# A nanobody against a PilZ domain: greasy strands and scattered charges

How does a binder cover exposed aromatic and aliphatic side chains while also satisfying the charged and polar groups among them? That is the problem posed by this largely β-stranded site on a PilZ domain-containing protein from Pseudomonadota.

Target: MVEKRAHQRVHPATGSEVSNVMTEKNIGRVVDISQNGFLLSSRESVKPGMILQLSLRLKELAPKTIELGAECIWSDHQDSGLTFAGFQIIDIGKIDEQLLTTVVQQLAVD

Starting nanobody: EVQLAESGGGLVEPGGSLRLSCAASGRTYSVNLMGWGRQAPGKQRELVATIDIDGDTYYVDSVKGRFTISRDNAKNTVYLQMNSLKPEDTAVYYCNAQRYTWERPRRESWGQGTQVTVSS

A model of the two together, with the target as the first chain:
């Protein structure tokens, strides 16, 4: 059970924002998230192998954000113009990691 | 696996309306996008409408303004309200569910289909 909590995927409330730290542009929303990765829904071009510095704004943590580095592992472009992309978290500071753990644990109980 | 059960199809006159329903069951917690496709006789299946978990919708041009997709997340059910139906809307309509995780790309599930016939 503890190991499941470390890898459990949770679904943040709607209205999340993912911003590229370097460009300050909103690139999409978090569909689900775990301790080591998250699913992005985006209108931007996102391709496997891209490494981005990201700021995740989740309603559950407002006004705080989680800053992290992540690599796109796969992307899937829909005919609607929407892209789903899987990101593996590859860099996260201790404070941001604690915030992420808090959110994952909080939403997993629900 | 996700199981999809469509209902609401039938025979209707041009200009009429039908409401399709699709109930999803099974591993529904990972369903990120639901929608409807249709297949007319002798044609390939085409996407008609989608709705994501945030409620954002997409429609193909041929049904914009006439069809409305909606979702009841508590019941894991999607609806397609079809108004101002035309003979060219005649097709088998299939419910679609797309599941993603951050580790794996899309897995699709399709329902068995429900017939919609628009004819005098």
């Amino acid at each position: 059970m503890v190991e499941k909590r470390a890898h459990q995927r949770v679904h943040p409330a709607t209205g999340s924002e993912v911003s590229n730290v370097m460009t300050e542009k909103n690139i999409g929303r978090v569909v689900d998230i775990s301790q080591n990765g998250f699913l992005l829904s985006s209108r931007e071009s996102v391709k496997p192998g891209m490494i981005l510095q990201l700021s995740l704004r989740l309603k559950e943590l407002a006004p705080k954000t989680i800053e992290l580095g992540a690599e796109c592992i796969w992307s899937d472009h829909q005919d609607s113009g929407l892209t789903f992309a899987g990101f593996q978290i590859i860099d996260i500071g201790k404070i941001d990691e604690q915030l992420l753990t808090t959110v994952v644990q909080q939403l997993a109980v629900d | 696996e996700v199981q999809l059960a469509e209902s609401g199809g039938g025979l209707v006159e041009p200009g009429g309306s039908l409401r399709l329903s699709c109930a999803a069951s099974g591993r529904t917690y990972s369903v990120n996008l639901m929608g409807w496709g249709r297949q007319a006789p002798g044609k390939q299946r085409e996407l008609v409408a989608t709705i994501d978990i945030d409620g954002d919708t997409y429609y193909v041009d041929s049904v914009k303004g006439r069809f409305t997709i909606s979702r009841d997340n508590a019941k894991n059910t999607v609806y397609l309200q079809m108004n101002s139906l035309k003979p060219e809307d005649t097709a088998v309509y299939y419910c679609n569910a797309q599941r993603y995780t951050w580790e794996r790309p899309r897995r699709e599930s399709w329902g068995q289909g429900t017939q919609v016939t628009v004819s005098s």

Numbering runs sequentially along each chain, not by an antibody scheme. Every mutation is in the nanobody, and each mutant is built on and compared with the current lead. All structures and binding changes here are computed predictions, not laboratory observations.

## The binding loops and the strand face

What happens to the starting design with N32R+Y100R+P105L?

Result: Predicted binding is weaker, and no reliable pose emerges. In the lead, Asn32 touches target Val31, Pro105 rests on target Trp74, and Tyr100 covers target Leu39, Trp74 and Phe84 while hydrogen-bonding to target Asp76 and Gln78. Arginines may suit this greasy surface poorly, though no single mutation can be blamed.

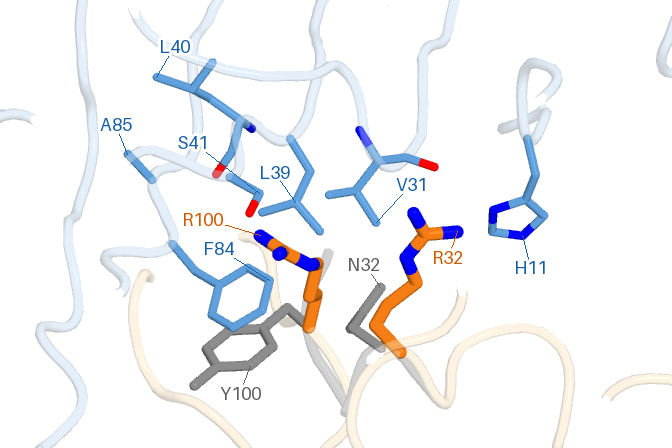
Y100R and N32R, laid onto the earlier pose near target Val31, Leu39 and Phe84, with old side chains gray, new ones orange and target residues blue. In every panel, a dashed line is a polar contact in that particular model; some don't hold up in repeat predictions, and the text doesn't count them.

How does L33A+Y58E+Q98L fare?

Result: It is predicted to impair binding, and its placement is uncertain. The mutations alter Leu33, which packs against target Phe84, Tyr58, which lies on target Ser80, and Gln98, whose hydrogen bond to target Gln78 leucine cannot reproduce.

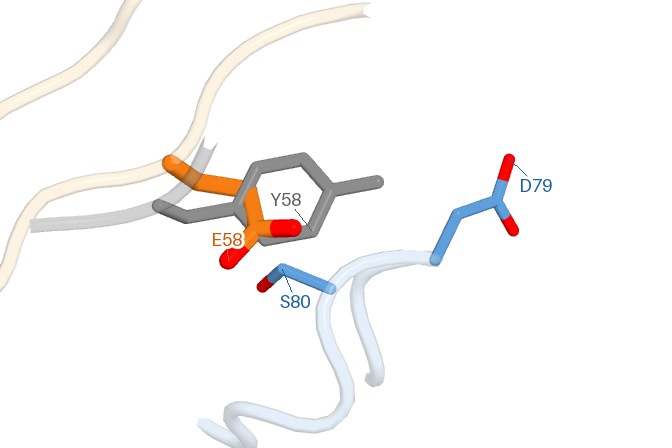
Y58E beside target Asp79 and Ser80.

What about T101I+W102S+P105F, all in CDR3?

Result: The modelled interface deteriorates, leaving no trustworthy pose. The lead's Thr101 contacts target Arg9, and its Trp102 spreads over target Asn36, Gly37, Phe38 and Gln88; both make backbone hydrogen bonds to target Trp74. Serine cannot replace that broad ring, a plausible but unisolated cause.

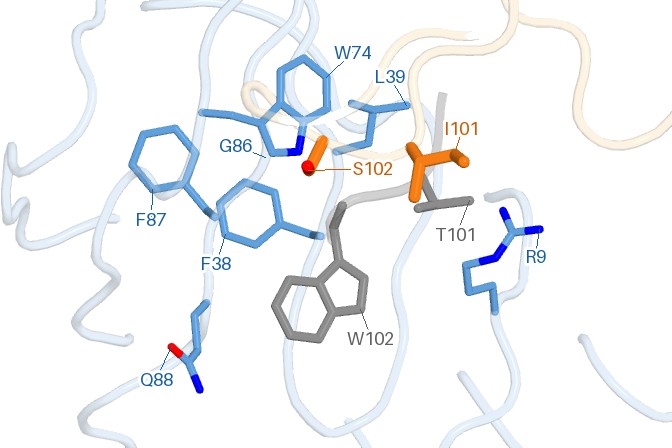
W102S and T101I laid onto the earlier pose, near target Arg9, Phe38, Trp74 and Gln88.

## CDR1 and the edges of the site

What does Y29S+Y58G+E103Y do?

Result: Predicted affinity is higher, and this becomes the current lead. Tyr103 packs against target Lys4 and Arg5, where glutamate only grazed target Arg9 and Trp74. Ser29 loses a backbone hydrogen bond to target His11. Gly58 scarcely reaches target Ser80, but the binder's Thr50 now packs there and forms a hydrogen bond, perhaps using the vacated room.

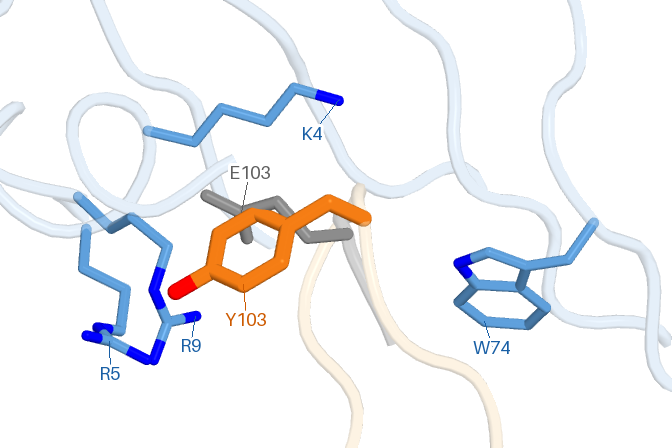
E103Y with target Lys4, Arg5, Arg9 and Trp74.

And if N32T+Y103E+R104S follows?

Result: The combination is predicted to be tolerated, without advantage, so the lead stays. Position 32 shifts from target Val31 to Phe84. Ser104 removes a positive charge near target Arg5 and makes a backbone hydrogen bond to target Trp74, while Glu103 gives up the tyrosine's packing. Gains and losses may cancel.

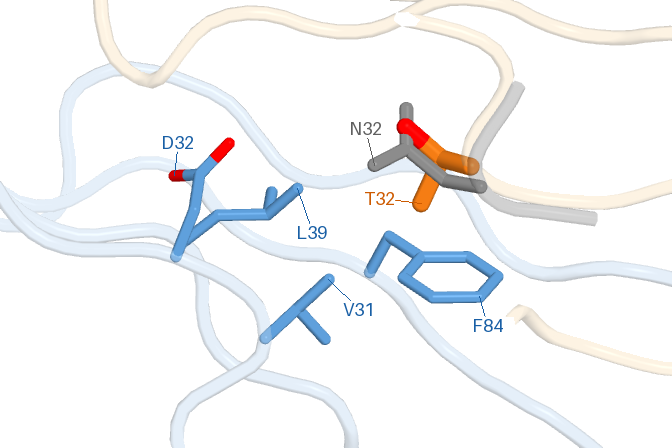
N32T among target Val31, Asp32, Leu39 and Phe84.

How does the interface respond to N32L+D56R?

Result: Predicted binding is much weaker, with no settled pose. The lead's Asp56 forms salt bridges with target Arg29 and Arg43, so reversing its charge probably creates repulsion. Leucine in place of Asn32, beside target Val31, may also contribute.

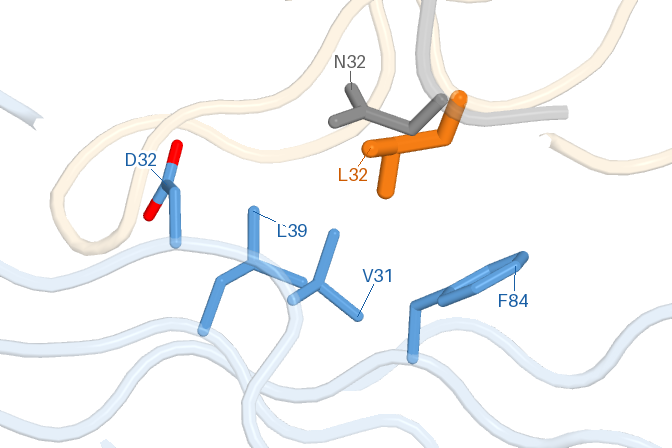
N32L among target Val31, Asp32, Leu39 and Phe84.

What comes of N32T+R104T?

Result: The modelled interface improves, and both mutations are carried forward. Thr32 again trades target Val31 for Phe84, a reasonable partner for its methyl group. Thr104 only brushes target Trp74, but removes the like charge near target Arg5. Keeping Tyr103 may explain the difference from N32T+Y103E+R104S, although position 104 differs too.

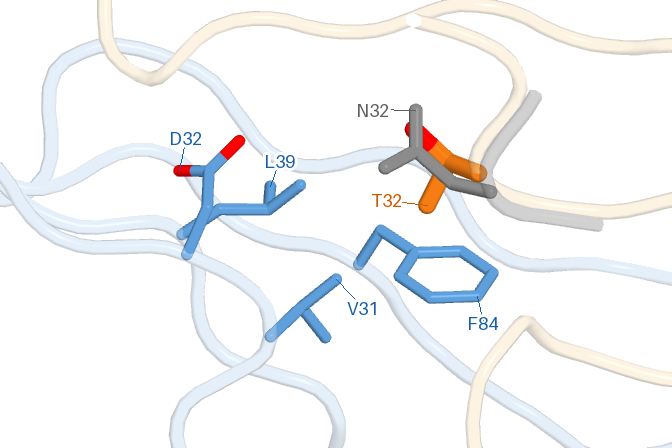
N32T with target Val31, Leu39 and Phe84.

What does L33V do by itself?

Result: It is predicted to be advantageous and joins the lead. Valine keeps leucine's contact with target Phe84 but leaves target Gln78, which the binder's Arg106 now reaches; Trp102 also gains target Ile73. Meanwhile Thr32 slips off target Phe84, and CDR2 loses its bonds to target Arg43. The shorter side chain may let the nanobody settle differently.

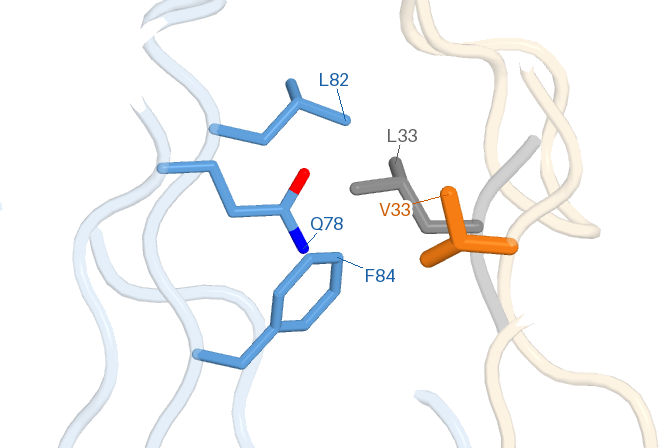
L33V near target Gln78, Leu82 and Phe84.

## Around the target's Ser80 loop and Phe84

What is the effect of G58T?

Result: Predicted affinity is far lower. Threonine packs on target Ser80, which glycine hardly touched, but Thr50 loses its hydrogen bond and packing there, and Ile53 leaves target His11. New contacts from Thr32 and Trp102 do not compensate. A side chain at 58 seems to displace a better arrangement.

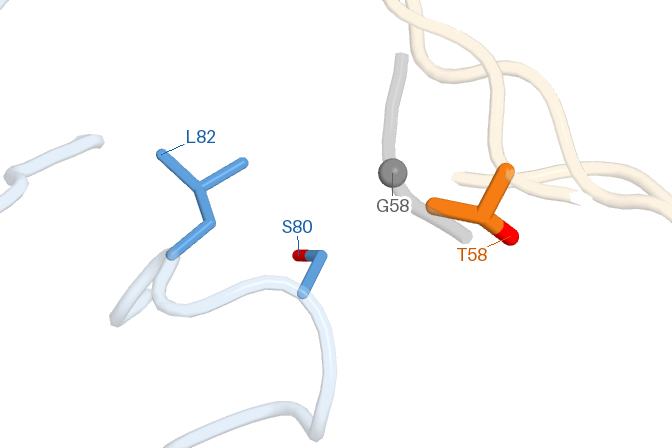
G58T beside target Ser80 and Leu82.

Where does M34L+Y59M+Y103W take us?

Result: Predicted binding is stronger, making this the current lead. Tyr103 had by now drifted to glancing contacts with target Ile73 and Trp74; tryptophan packs on target Arg9, and aromatic rings suit arginine's flat cation. Thr32 regains target Phe84. Position 34 has no steady target contact either way, and Met59 retains the backbone hydrogen bond to target Ser80, so contacts leave their contributions unexplained.

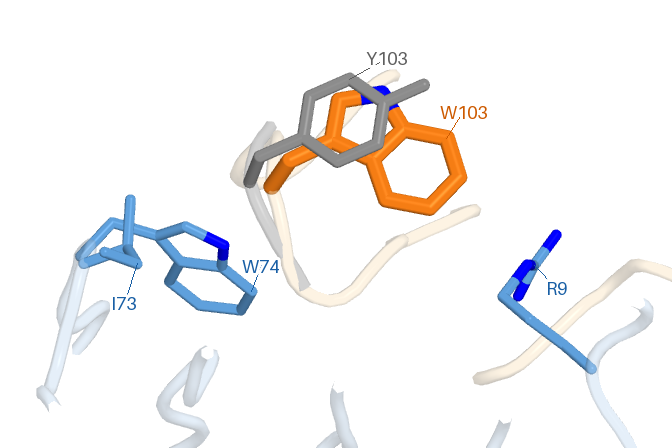
Y103W with target Arg9, Ile73 and Trp74.

What should we expect from D52N+G58P+Y100T?

Result: It is predicted to be severely damaging, and the model cannot place it confidently. Asparagine lacks the charge for Asp52's salt bridge to target Arg29, proline constrains the backbone near target Ser80, and threonine cannot span the patch under Tyr100. Any could be responsible.

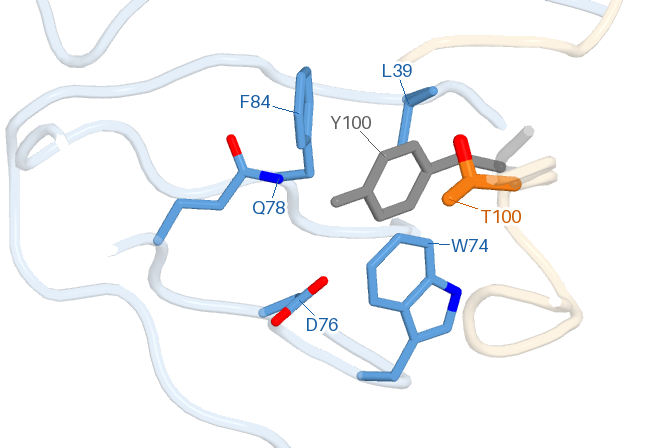
Y100T near target Leu39, Trp74, Asp76, Gln78 and Phe84.

What if V33L restores the original leucine?

Result: The modelled interface deteriorates sharply. Leucine still touches target Phe84, but Thr32 loses that ring and Thr50 loses its hold on target Ser80. Both directions of this swap favor valine, suggesting that extra bulk here disturbs neighboring contacts.

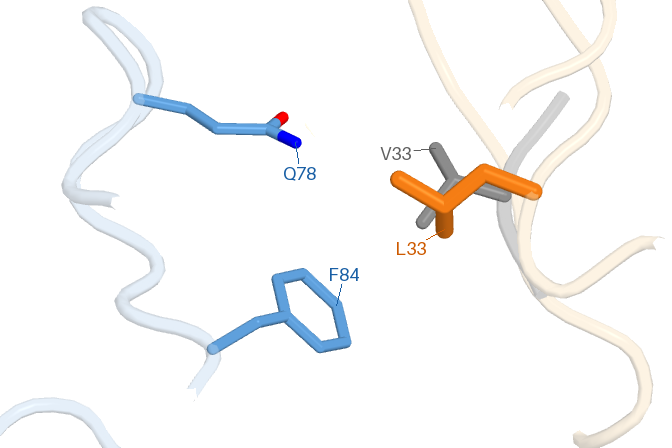
V33L beside target Gln78 and Phe84.

How does G58Y+Y100R compare with the lead?

Result: Predicted affinity is lower. Arg100 keeps much of tyrosine's packing and forms a salt bridge with target Asp76, but drops the backbone hydrogen bond to target Arg9. Tyr58 reaches target Asp79 and Ser80, while Thr50 again leaves that serine, echoing G58T. Asp52's salt bridge to target Arg29 also disappears, and small gains at the edges do not make up the difference.

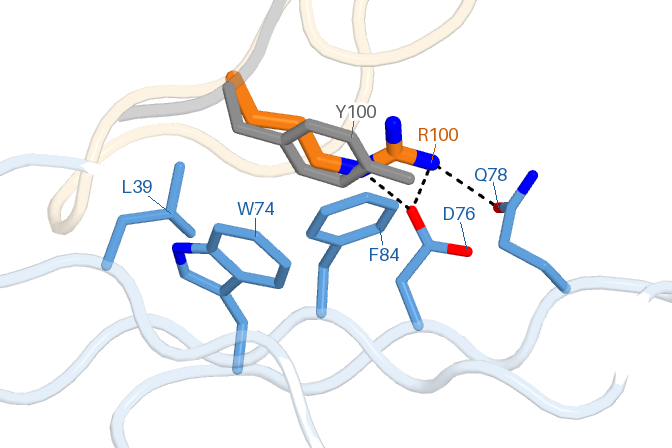
Y100R among target Leu39, Trp74, Asp76, Gln78 and Phe84.

## The target's Asp76 and Arg29

What does Q98L+T104E+P105E bring?

Result: It is predicted to impair binding. Leu98 forfeits the hydrogen bond to target Gln78, and Glu104, like threonine, merely skims target Trp74. Glu105 keeps proline's packing on that ring but puts a negative charge beside target Asp76, probably a penalty. The binder's Arg106 also loses packing on target Asp76 and Gln78, though new contacts form elsewhere.

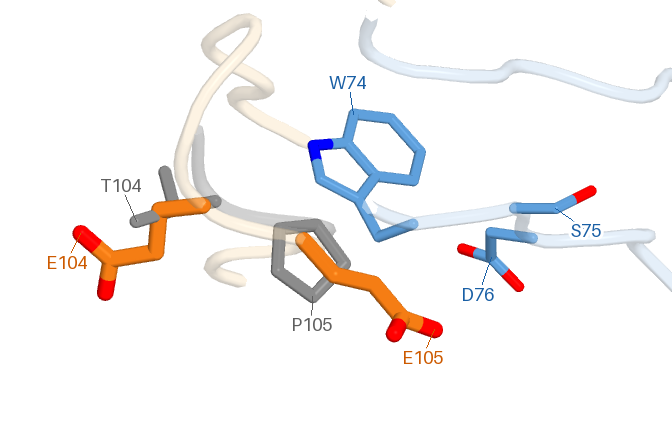
P105E and T104E near target Trp74, Ser75 and Asp76.

What happens with D52Y alone?

Result: Predicted binding is far weaker. Tyrosine gains packing on target Leu82 and Phe84 but sacrifices the salt bridge to target Arg29. The binder's Asp54 also lets go of target Thr14, and Thr50 stops packing on target Ser80. A compact acid appears more valuable here than added hydrophobic surface.

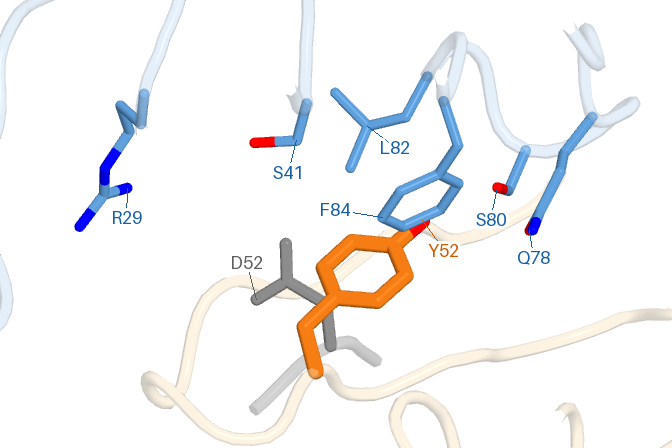
D52Y with target Arg29, Ser80, Leu82 and Phe84.

And I53K+D54E+Y100K?

Result: The modelled interface deteriorates. Lys53 replaces packing on target His11 with a hydrogen bond. Glu54 keeps the salt bridge to target Arg29 but loses aspartate's hydrogen bonds to target His11 and Thr14. Lys100 pairs with target Asp76 and retains much of the packing, yet misses target Gln78. The shorter acid and the tyrosine may simply fit their polar partners better.

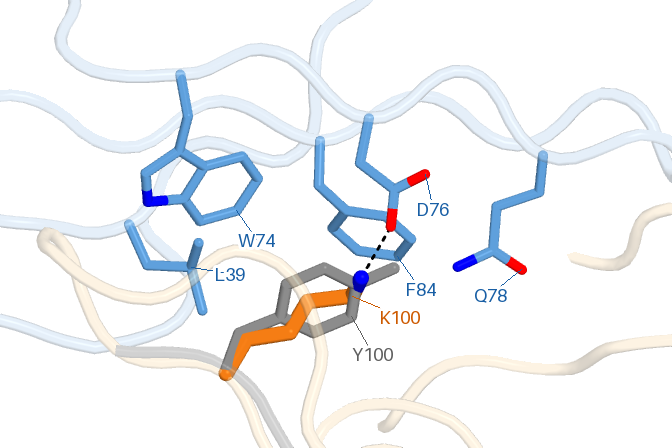
Y100K among target Leu39, Trp74, Asp76, Gln78 and Phe84.

What do we get from D52W+P105I?

Result: The pair is predicted to be highly damaging, with no dependable pose. As with D52Y, an aromatic ring replaces the acid facing target Arg29, which may suffice as an explanation. Isoleucine also removes the proline that rests on target Trp74.

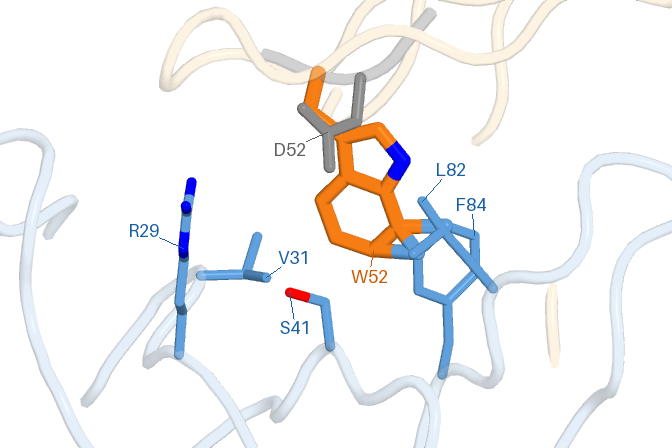
D52W near target Arg29, Val31, Leu82 and Phe84.

## The whole interface

The best design is the M34L+Y59M+Y103W mutant. Relative to the start it carries Y29S+N32T+L33V+M34L+Y58G+Y59M+E103W+R104T, with a confidently modelled interface and far stronger predicted binding.

Final nanobody: EVQLAESGGGLVEPGGSLRLSCAASGRTSSVTVLGWGRQAPGKQRELVATIDIDGDTGMVDSVKGRFTISRDNAKNTVYLQMNSLKPEDTAVYYCNAQRYTWWTPRRESWGQGTQVTVSS

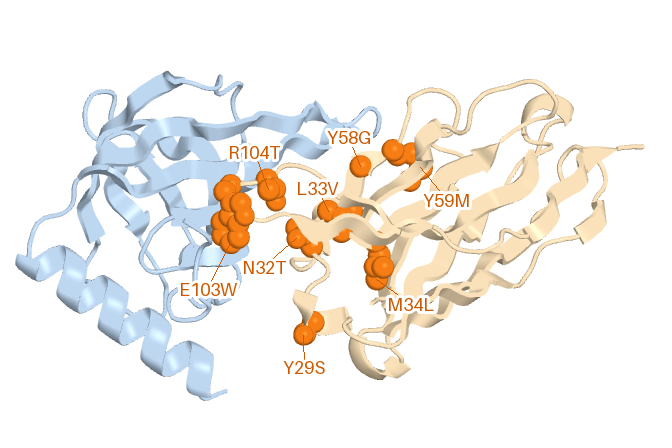
The final complex, with the target pale blue, the binder pale orange and side chains that differ from the start as orange spheres.

So what does this target want? The predictions favor an aromatic CDR3: Tyr100 across target Leu39, Trp74 and Phe84, Trp102 over the surface around target Phe38, and Trp103 against target Arg9. Around them, Pro105 rests on target Trp74, Gln98 hydrogen-bonds to target Gln78, and Arg106 pairs with target Asp76. These roles are inferred from contacts and combined mutations only.

In CDR2, the predictions favor aspartates at 52, 54 and 56 facing target Arg29, and glycine at 58, which appears to let Thr50 reach target Ser80. Target Phe84 is best met by compact side chains, Thr32 and Val33.

Single mutations argue most clearly against leucine at 33, threonine at 58 and tyrosine at 52. More tentatively, the predictions favor avoiding positive charge near the target's arginines, negative charge beside its Asp76, and any new contact that displaces an existing hydrogen bond or salt bridge.